# Fitting a minibinder to a STAS domain

An isoleucine stands out from a helix of our target, a STAS domain-containing protein from Pseudoalteromonas. Around it lies a hydrophobic patch with a polar rim, the site for a 77-residue minibinder. All structures here are predictions, and every binding outcome is computed from them rather than measured.

Target sequence: MFKPHGSWLYSIEPPVIYIKASGCFNREGVLGFVKEVQADLSALPGQSVKQAVINLAEFELITADSLTVAKEYFHGLKARGYERVDYISPSVIAKSMLESIWRGTDMNVHFYSTAQNYIDCYPERDYVKNWL

Starting binder: MTLEEAMADEEARNRMLQAGKDYYQALKNDGIDHDDEVTRFFEKLFDTIDRIGAGEDFSSLDDEEVQLLRFAMNAAN

Structure prediction before any mutation:
Amino acid sequence: MFKPHGSWLYSIEPPVIYIKASGCFNREGVLGFVKEVQADLSALPGQSVKQAVINLAEFELITADSLTVAKEYFHGLKARGYERVDYISPSVIAKSMLESIWRGTDMNVHFYSTAQNYIDCYPERDYVKNWL
Amino acid sequence: MTLEEAMADEEARNRMLQAGKDYYQALKNDGIDHDDEVTRFFEKLFDTIDRIGAGEDFSSLDDEEVQLLRFAMNAAN
């Protein structure tokens, strides 16, 4: 099977992009996600999006051959003007991998246990209420 | 195949173990293993598979250990 695997939904509400990733992603799935988001972002003024809020509550894993593409995607966010990345409900291994990916970079990265914990910190970010 | 069925089958267990080792090596190749928790995760995964292979009952595993095995089964598929 070489179809894209993994599911994603996102909403661009400048300066924030809200992303929910679900299931297991293969390389084609990661590339499909990246291509789709970048196409929508290209319709906006440059660097309109400054922050990503990423829901990982239903995320399982990415395949091993997707790790390089995923790492490169995240490392590219700084050059695209992102100032902060927030992750919600990562598994223990997902959180540890993300901490390793961002180690040594100057990106402002935060982890939250639940969508409710996130809303408690940022009650103005109404979109996250869809993740309760 | 359920996780319990896979762990009772020596060939499936071996595939899961190898998939876990390959995944860990891919993380090292990409430098995604700086956090000690990554190392602890894979060491515990390998230990859990070895214990079942040595005769420990699947029912003795706690929720964390079951989650490690689910990760490995997903990585093997």

That isoleucine is the target's Ile93. The binder faces the site with helices 2, 3 and 4 and the loop joining helices 2 and 3. Each variant mutates the best design so far and is compared with it.

## 1. F42V

Phe42, in binder helix 3, only grazes target Ile93. Does F42V give the target a stronger predicted partner?

Result: No, a far weaker one. The binder can no longer be placed reliably. So slight a contact hardly explains the loss, which suggests that the ring supports the binder's own core.

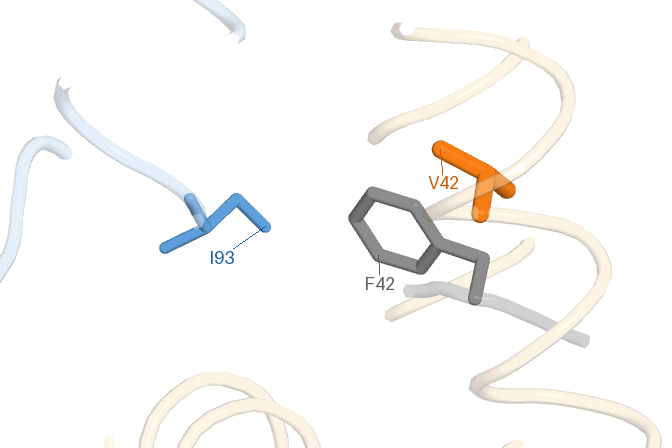
F42V beside target Ile93, with the old side chain gray, the new one orange and the target blue. Only one of the repeated predictions is pictured each time, with dashes for its possible hydrogen bonds; the discussion ignores those that don't recur across predictions.

## 2. F42Y

Tyrosine keeps the ring near target Ile93 and adds a hydroxyl. Could F42Y cost the binder some of its modelled grip?

Result: Yes, the predicted grip loosens greatly. Again no dependable binding arrangement emerges. With valine too small and tyrosine perhaps too long or polar, this position seems fitted to phenylalanine.

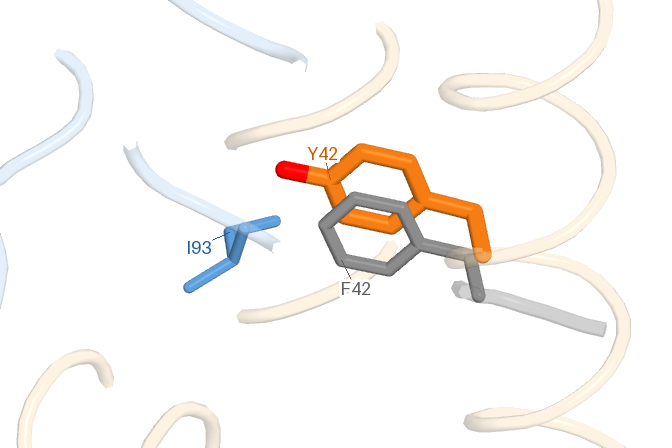
F42Y beside target Ile93.

## 3. I32Y

Ile32, in the binder's loop, nestles against target Leu67, Lys71, Met97 and Ile101. Does I32Y represent an improvement in predicted binding?

Result: No, a large computed regression. The binder's placement becomes uncertain, possibly because the bulky ring cannot fit this mostly hydrophobic hollow.

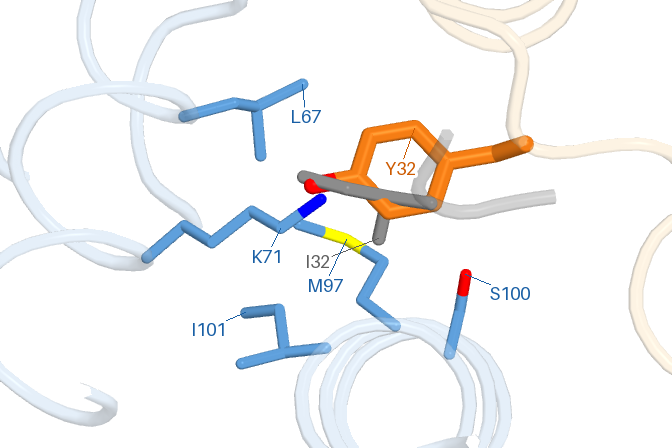
I32Y among target Leu67, Lys71, Met97, Ser100 and Ile101.

## 4. D30S

Asp30, in binder helix 2, touches and hydrogen-bonds to target Thr68, while its backbone bonds to target Lys71. Would D30S leave predicted binding unaffected?

Result: Yes, essentially unaffected, so the starting design stays. Serine keeps both hydrogen bonds. Nearby gains and losses may cancel: binder Asp35 gains a salt bridge to target Arg103, for instance, while binder His34 loses its backbone bonds to the target.

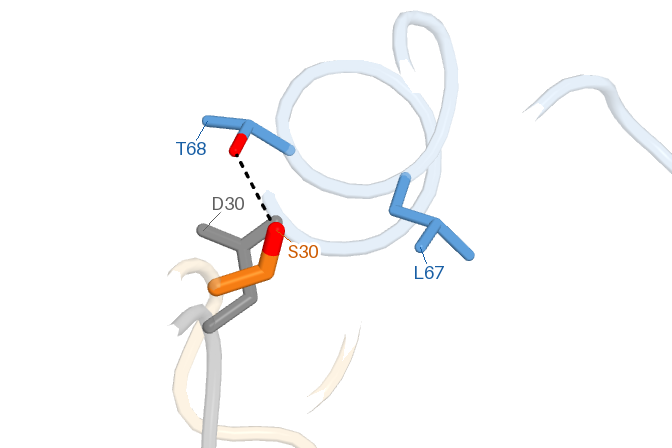
D30S beside target Leu67 and Thr68.

## 5. I32V

Valine trims one carbon from binder Ile32, where it meets target Leu67, Lys71, Met97 and Ile101. Does I32V make a stronger predicted partner?

Result: No, a weaker one. The model cannot settle on a bound position. Since larger and smaller replacements both fare worse, the hollow probably suits isoleucine's size and shape.

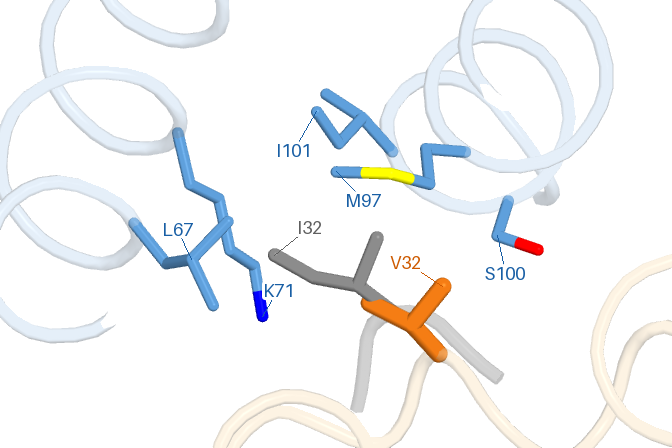
I32V laid onto the earlier design's pose, with target Leu67, Lys71, Met97, Ser100 and Ile101.

## 6. H34L/E37D

The binder's loop residue His34 leans on target Arg103 and makes backbone hydrogen bonds to it and to target Ser100. Glu37, in binder helix 3, brushes target Ser96. Could H34L/E37D loosen the modelled grip?

Result: Yes, the predicted grip loosens. There is no trustworthy complex to inspect, and neither mutation can be blamed alone.

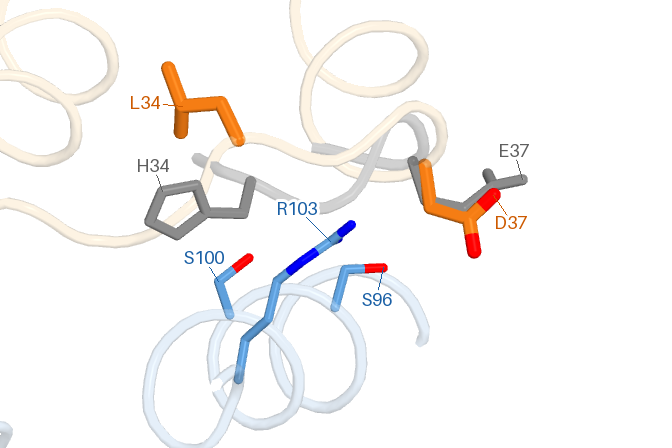
H34L/E37D laid onto the earlier design's pose, with target Ser96, Ser100 and Arg103.

## 7. D30A

Alanine removes the carboxylate that binder Asp30 presents to target Thr68. Is D30A an improvement in predicted binding?

Result: Yes, a computed improvement, and D30A is carried forward. Ala30 gives up target Thr68 but keeps the backbone bond to target Lys71. The backbone of binder Ile32 gains a bond to target Ser100, while that of binder Asp35 loses one. Alanine favors helices more than aspartate or serine does, which may outweigh the lost contacts.

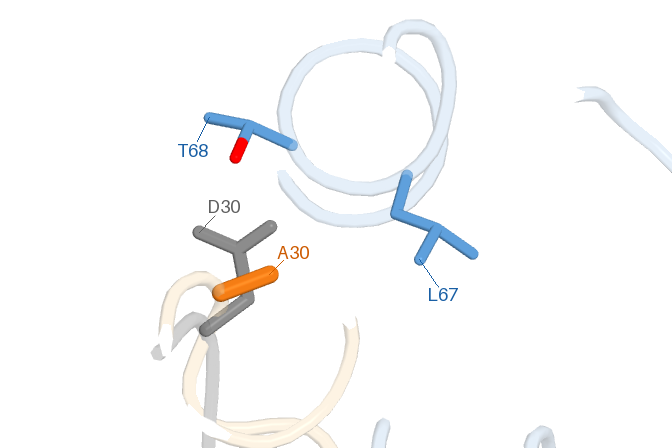
D30A beside target Leu67 and Thr68.

## 8. V38L

Val38, in binder helix 3, rests against target Ser96. Is it true that V38L would leave predicted binding unaffected?

Result: No, binding is predicted to rise, and V38L joins D30A. Leu38 reaches target Met97 as well as Ser96. Binder Ile32 loses its new backbone bond, but the longer side chain's hydrophobic packing probably more than compensates.

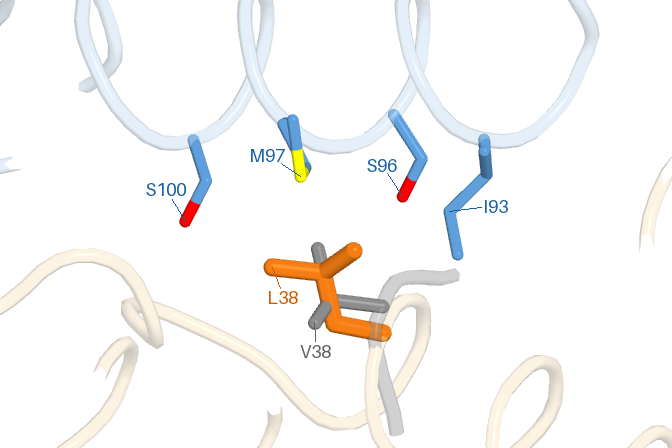
V38L with target Ile93, Ser96, Met97 and Ser100.

## 9. F41L

In the best design so far, Phe41 of binder helix 3 lies against target Val92 and Ser96. Does F41L offer the target a stronger predicted partner?

Result: Yes, a far stronger one, and F41L is kept. Leu41 meets target Val92 and Ile93, and binder Ala30 now touches target Leu67. The smaller, more flexible leucine may fit these two branched side chains better than a flat ring does.

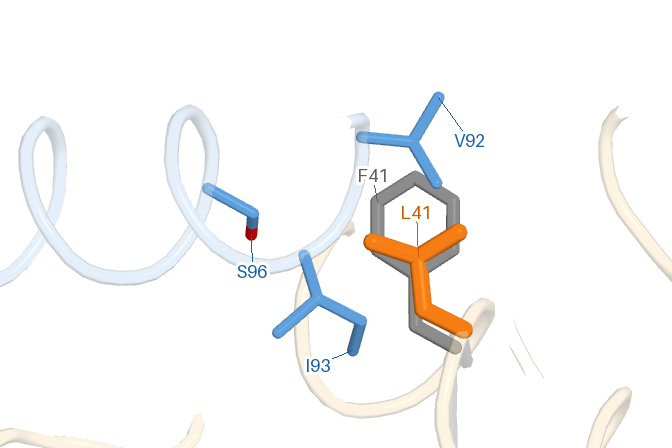
F41L with target Val92, Ile93 and Ser96.

## 10. Q67S

Gln67, in binder helix 4, touches target Val92 and hydrogen-bonds to its backbone. Could Q67S cost some modelled grip?

Result: No, the predicted grip stays about as before, and Gln67 remains. Serine only skims target Ser91 and Val92. The lost hydrogen bond may be worth little because water can replace it.

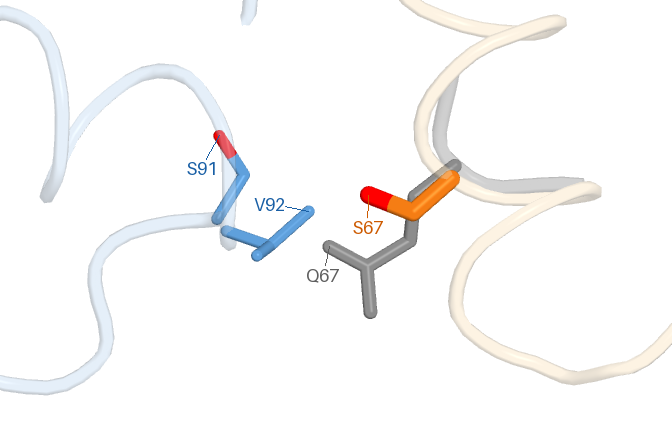
Q67S beside target Ser91 and Val92.

## 11. L68F

Leu68, also in binder helix 4, sits against target Ile93. Does L68F improve predicted binding?

Result: No, it is a large computed regression. The ring contacts target Val92 as well as Ile93, but binder Ala30 loses target Leu67, and binder Asp33 loses a backbone bond to target Ser100. Extra bulk here may disturb the fit across the interface.

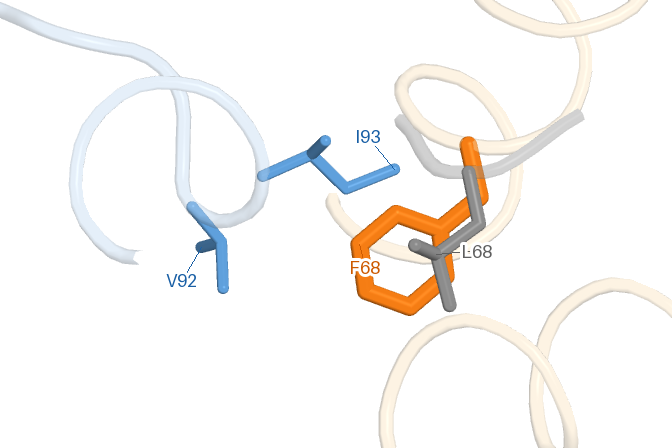
L68F beside target Val92 and Ile93.

## 12. L38F

Binder Leu38 contacts target Ser96 and Met97, and now also has a backbone hydrogen bond to that serine. Would L38F leave predicted binding unchanged?

Result: No, binding is predicted to drop sharply. Phe38 touches the same residues, but the hydrogen bond disappears, as does binder Ala30's contact with target Leu67. Valine appears too short here and phenylalanine too bulky.

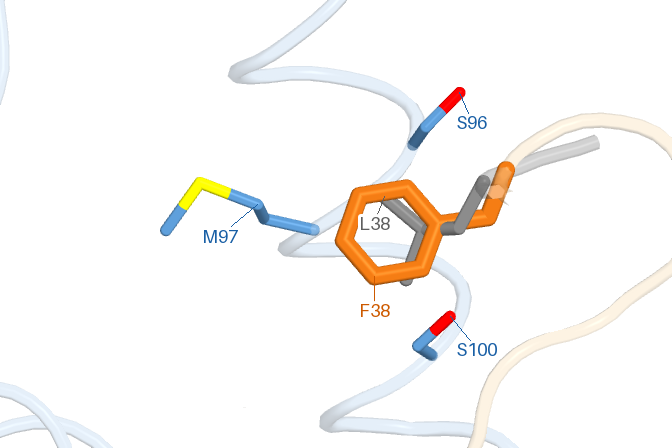
L38F with target Ser96, Met97 and Ser100.

## 13. E64F

Glu64, in binder helix 4, lies alongside target Val92. Does E64F produce a stronger predicted partner?

Result: No, a weaker one. The ring still reaches only target Val92. Among other shifts, binder Ala30 and Phe42 lose target Leu67 and Ile93 respectively, and binder Asp35 nears the like-charged target Glu99. The ring may nudge the binder into a poorer position.

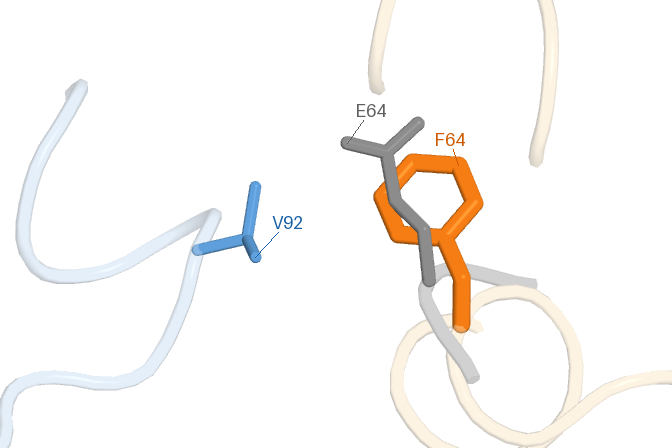
E64F beside target Val92.

## 14. D35T/E37D

The binder's loop residue Asp35 now forms a salt bridge with target Arg103, while binder Glu37 scarcely reaches target Ser96. Could D35T/E37D weaken the modelled grip?

Result: No, the predicted grip tightens, and both mutations are kept. Thr35 rests on target Ser100, Asp37 hydrogen-bonds to target Ser96, and binder Asp33 takes over the salt bridge. These gains seem to outweigh Asp37's closeness to the negative target Glu99, though neither mutation can be credited alone.

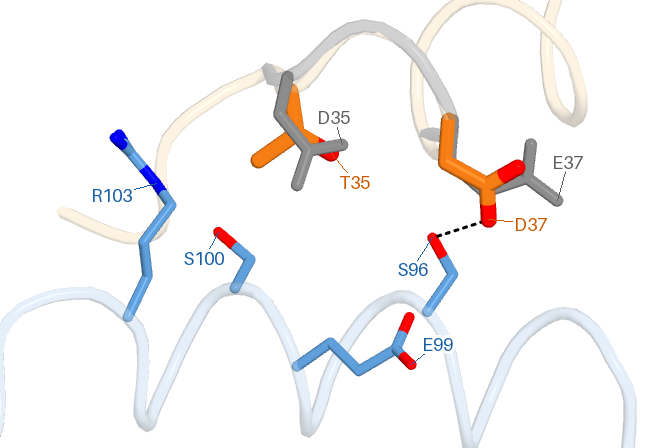
D35T/E37D with target Ser96, Glu99, Ser100 and Arg103.

## 15. R70E

Arg70, in binder helix 4, makes only glancing contact with target Glu60. Is the charge reversal R70E an improvement in predicted binding?

Result: No, computed binding is neither better nor worse, so Arg70 stays. Glu70 makes no lasting contact, and binder Asn74 loses touch with target Cys24 and Glu60. This edge of the interface apparently contributes little.

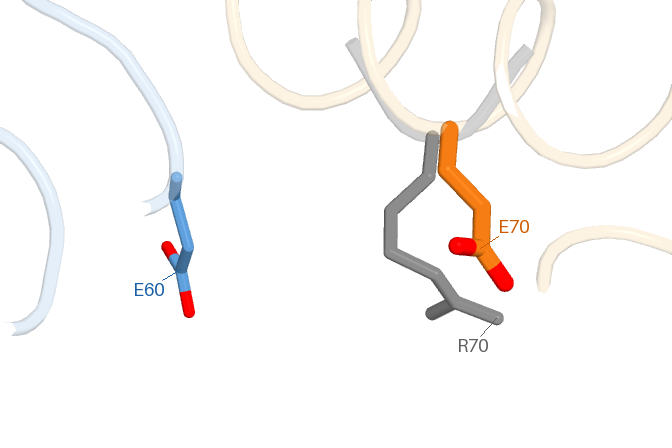
R70E near target Glu60.

## 16. R70K

Lysine keeps the positive charge of binder Arg70 at the fringe of target Glu60. Is it true that R70K would leave predicted binding unaffected?

Result: Yes, essentially unaffected, and it is not adopted. Lys70 finds no steady partner. Both charges are tolerated, probably because this position faces mostly solvent.

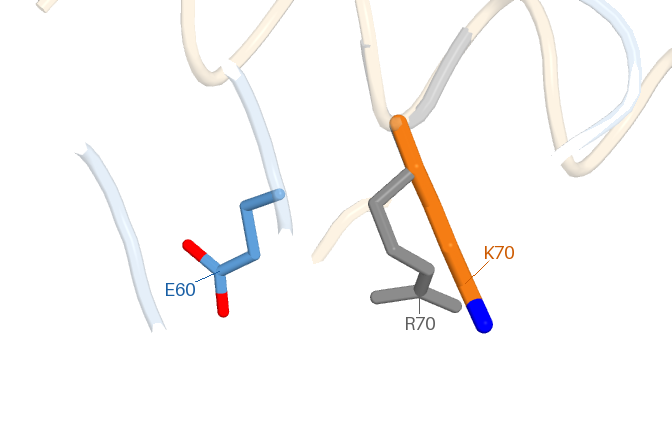
R70K near target Glu60.

## 17. L68Y

Binder Leu68 still sits against target Ile93. Does L68Y give the target a stronger predicted partner than the best design so far?

Result: No, a weaker one, so Leu68 stays. Tyr68 contacts target Val92 and Ile93, and despite gains elsewhere, binder Leu41 loses its contact with that valine. Both aromatic replacements fare worse, suggesting that rings crowd this space.

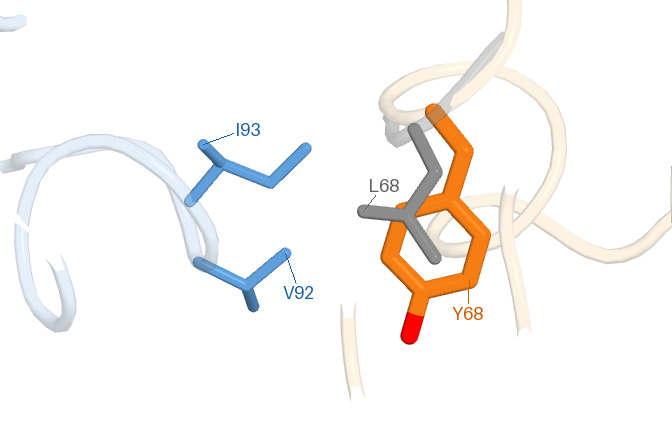
L68Y beside target Val92 and Ile93.

## What this target wants

The best design overall carries D30A/D35T/E37D/V38L/F41L. Its interface is modelled with confidence, and it is predicted to bind far better than the start.

Final binder: MTLEEAMADEEARNRMLQAGKDYYQALKNAGIDHTDDLTRLFEKLFDTIDRIGAGEDFSSLDDEEVQLLRFAMNAAN

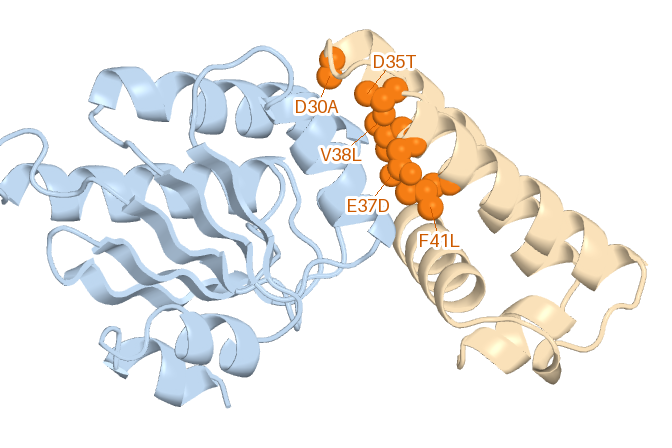
The final complex, with the target pale blue, the binder pale orange and side chains that differ from the start as orange spheres.

Above all, the predictions favor hydrophobic side chains of closely matched size. Binder Leu41 and Leu68 meet target Ile93, and binder Leu38 reaches target Met97. Leucine outranks phenylalanine at all three positions. Binder position 42 does best with phenylalanine, and position 32 with isoleucine, against target Leu67 and Ile101. Binder Tyr23, Leu27 and Phe71 cover more of the patch, though no variant tests them.

At the rim, the predictions favor alanine at binder position 30 and the pair Thr35 and Asp37 facing target Ser100 and Ser96, with binder Asp33 bridging to target Arg103. Binder positions 67 and 70 tolerate the replacements tried. The changes to avoid in the binder are aromatic rings at 32, 38, 41, 64 and 68, a shorter side chain at 32 or 42, and an added hydroxyl at 42.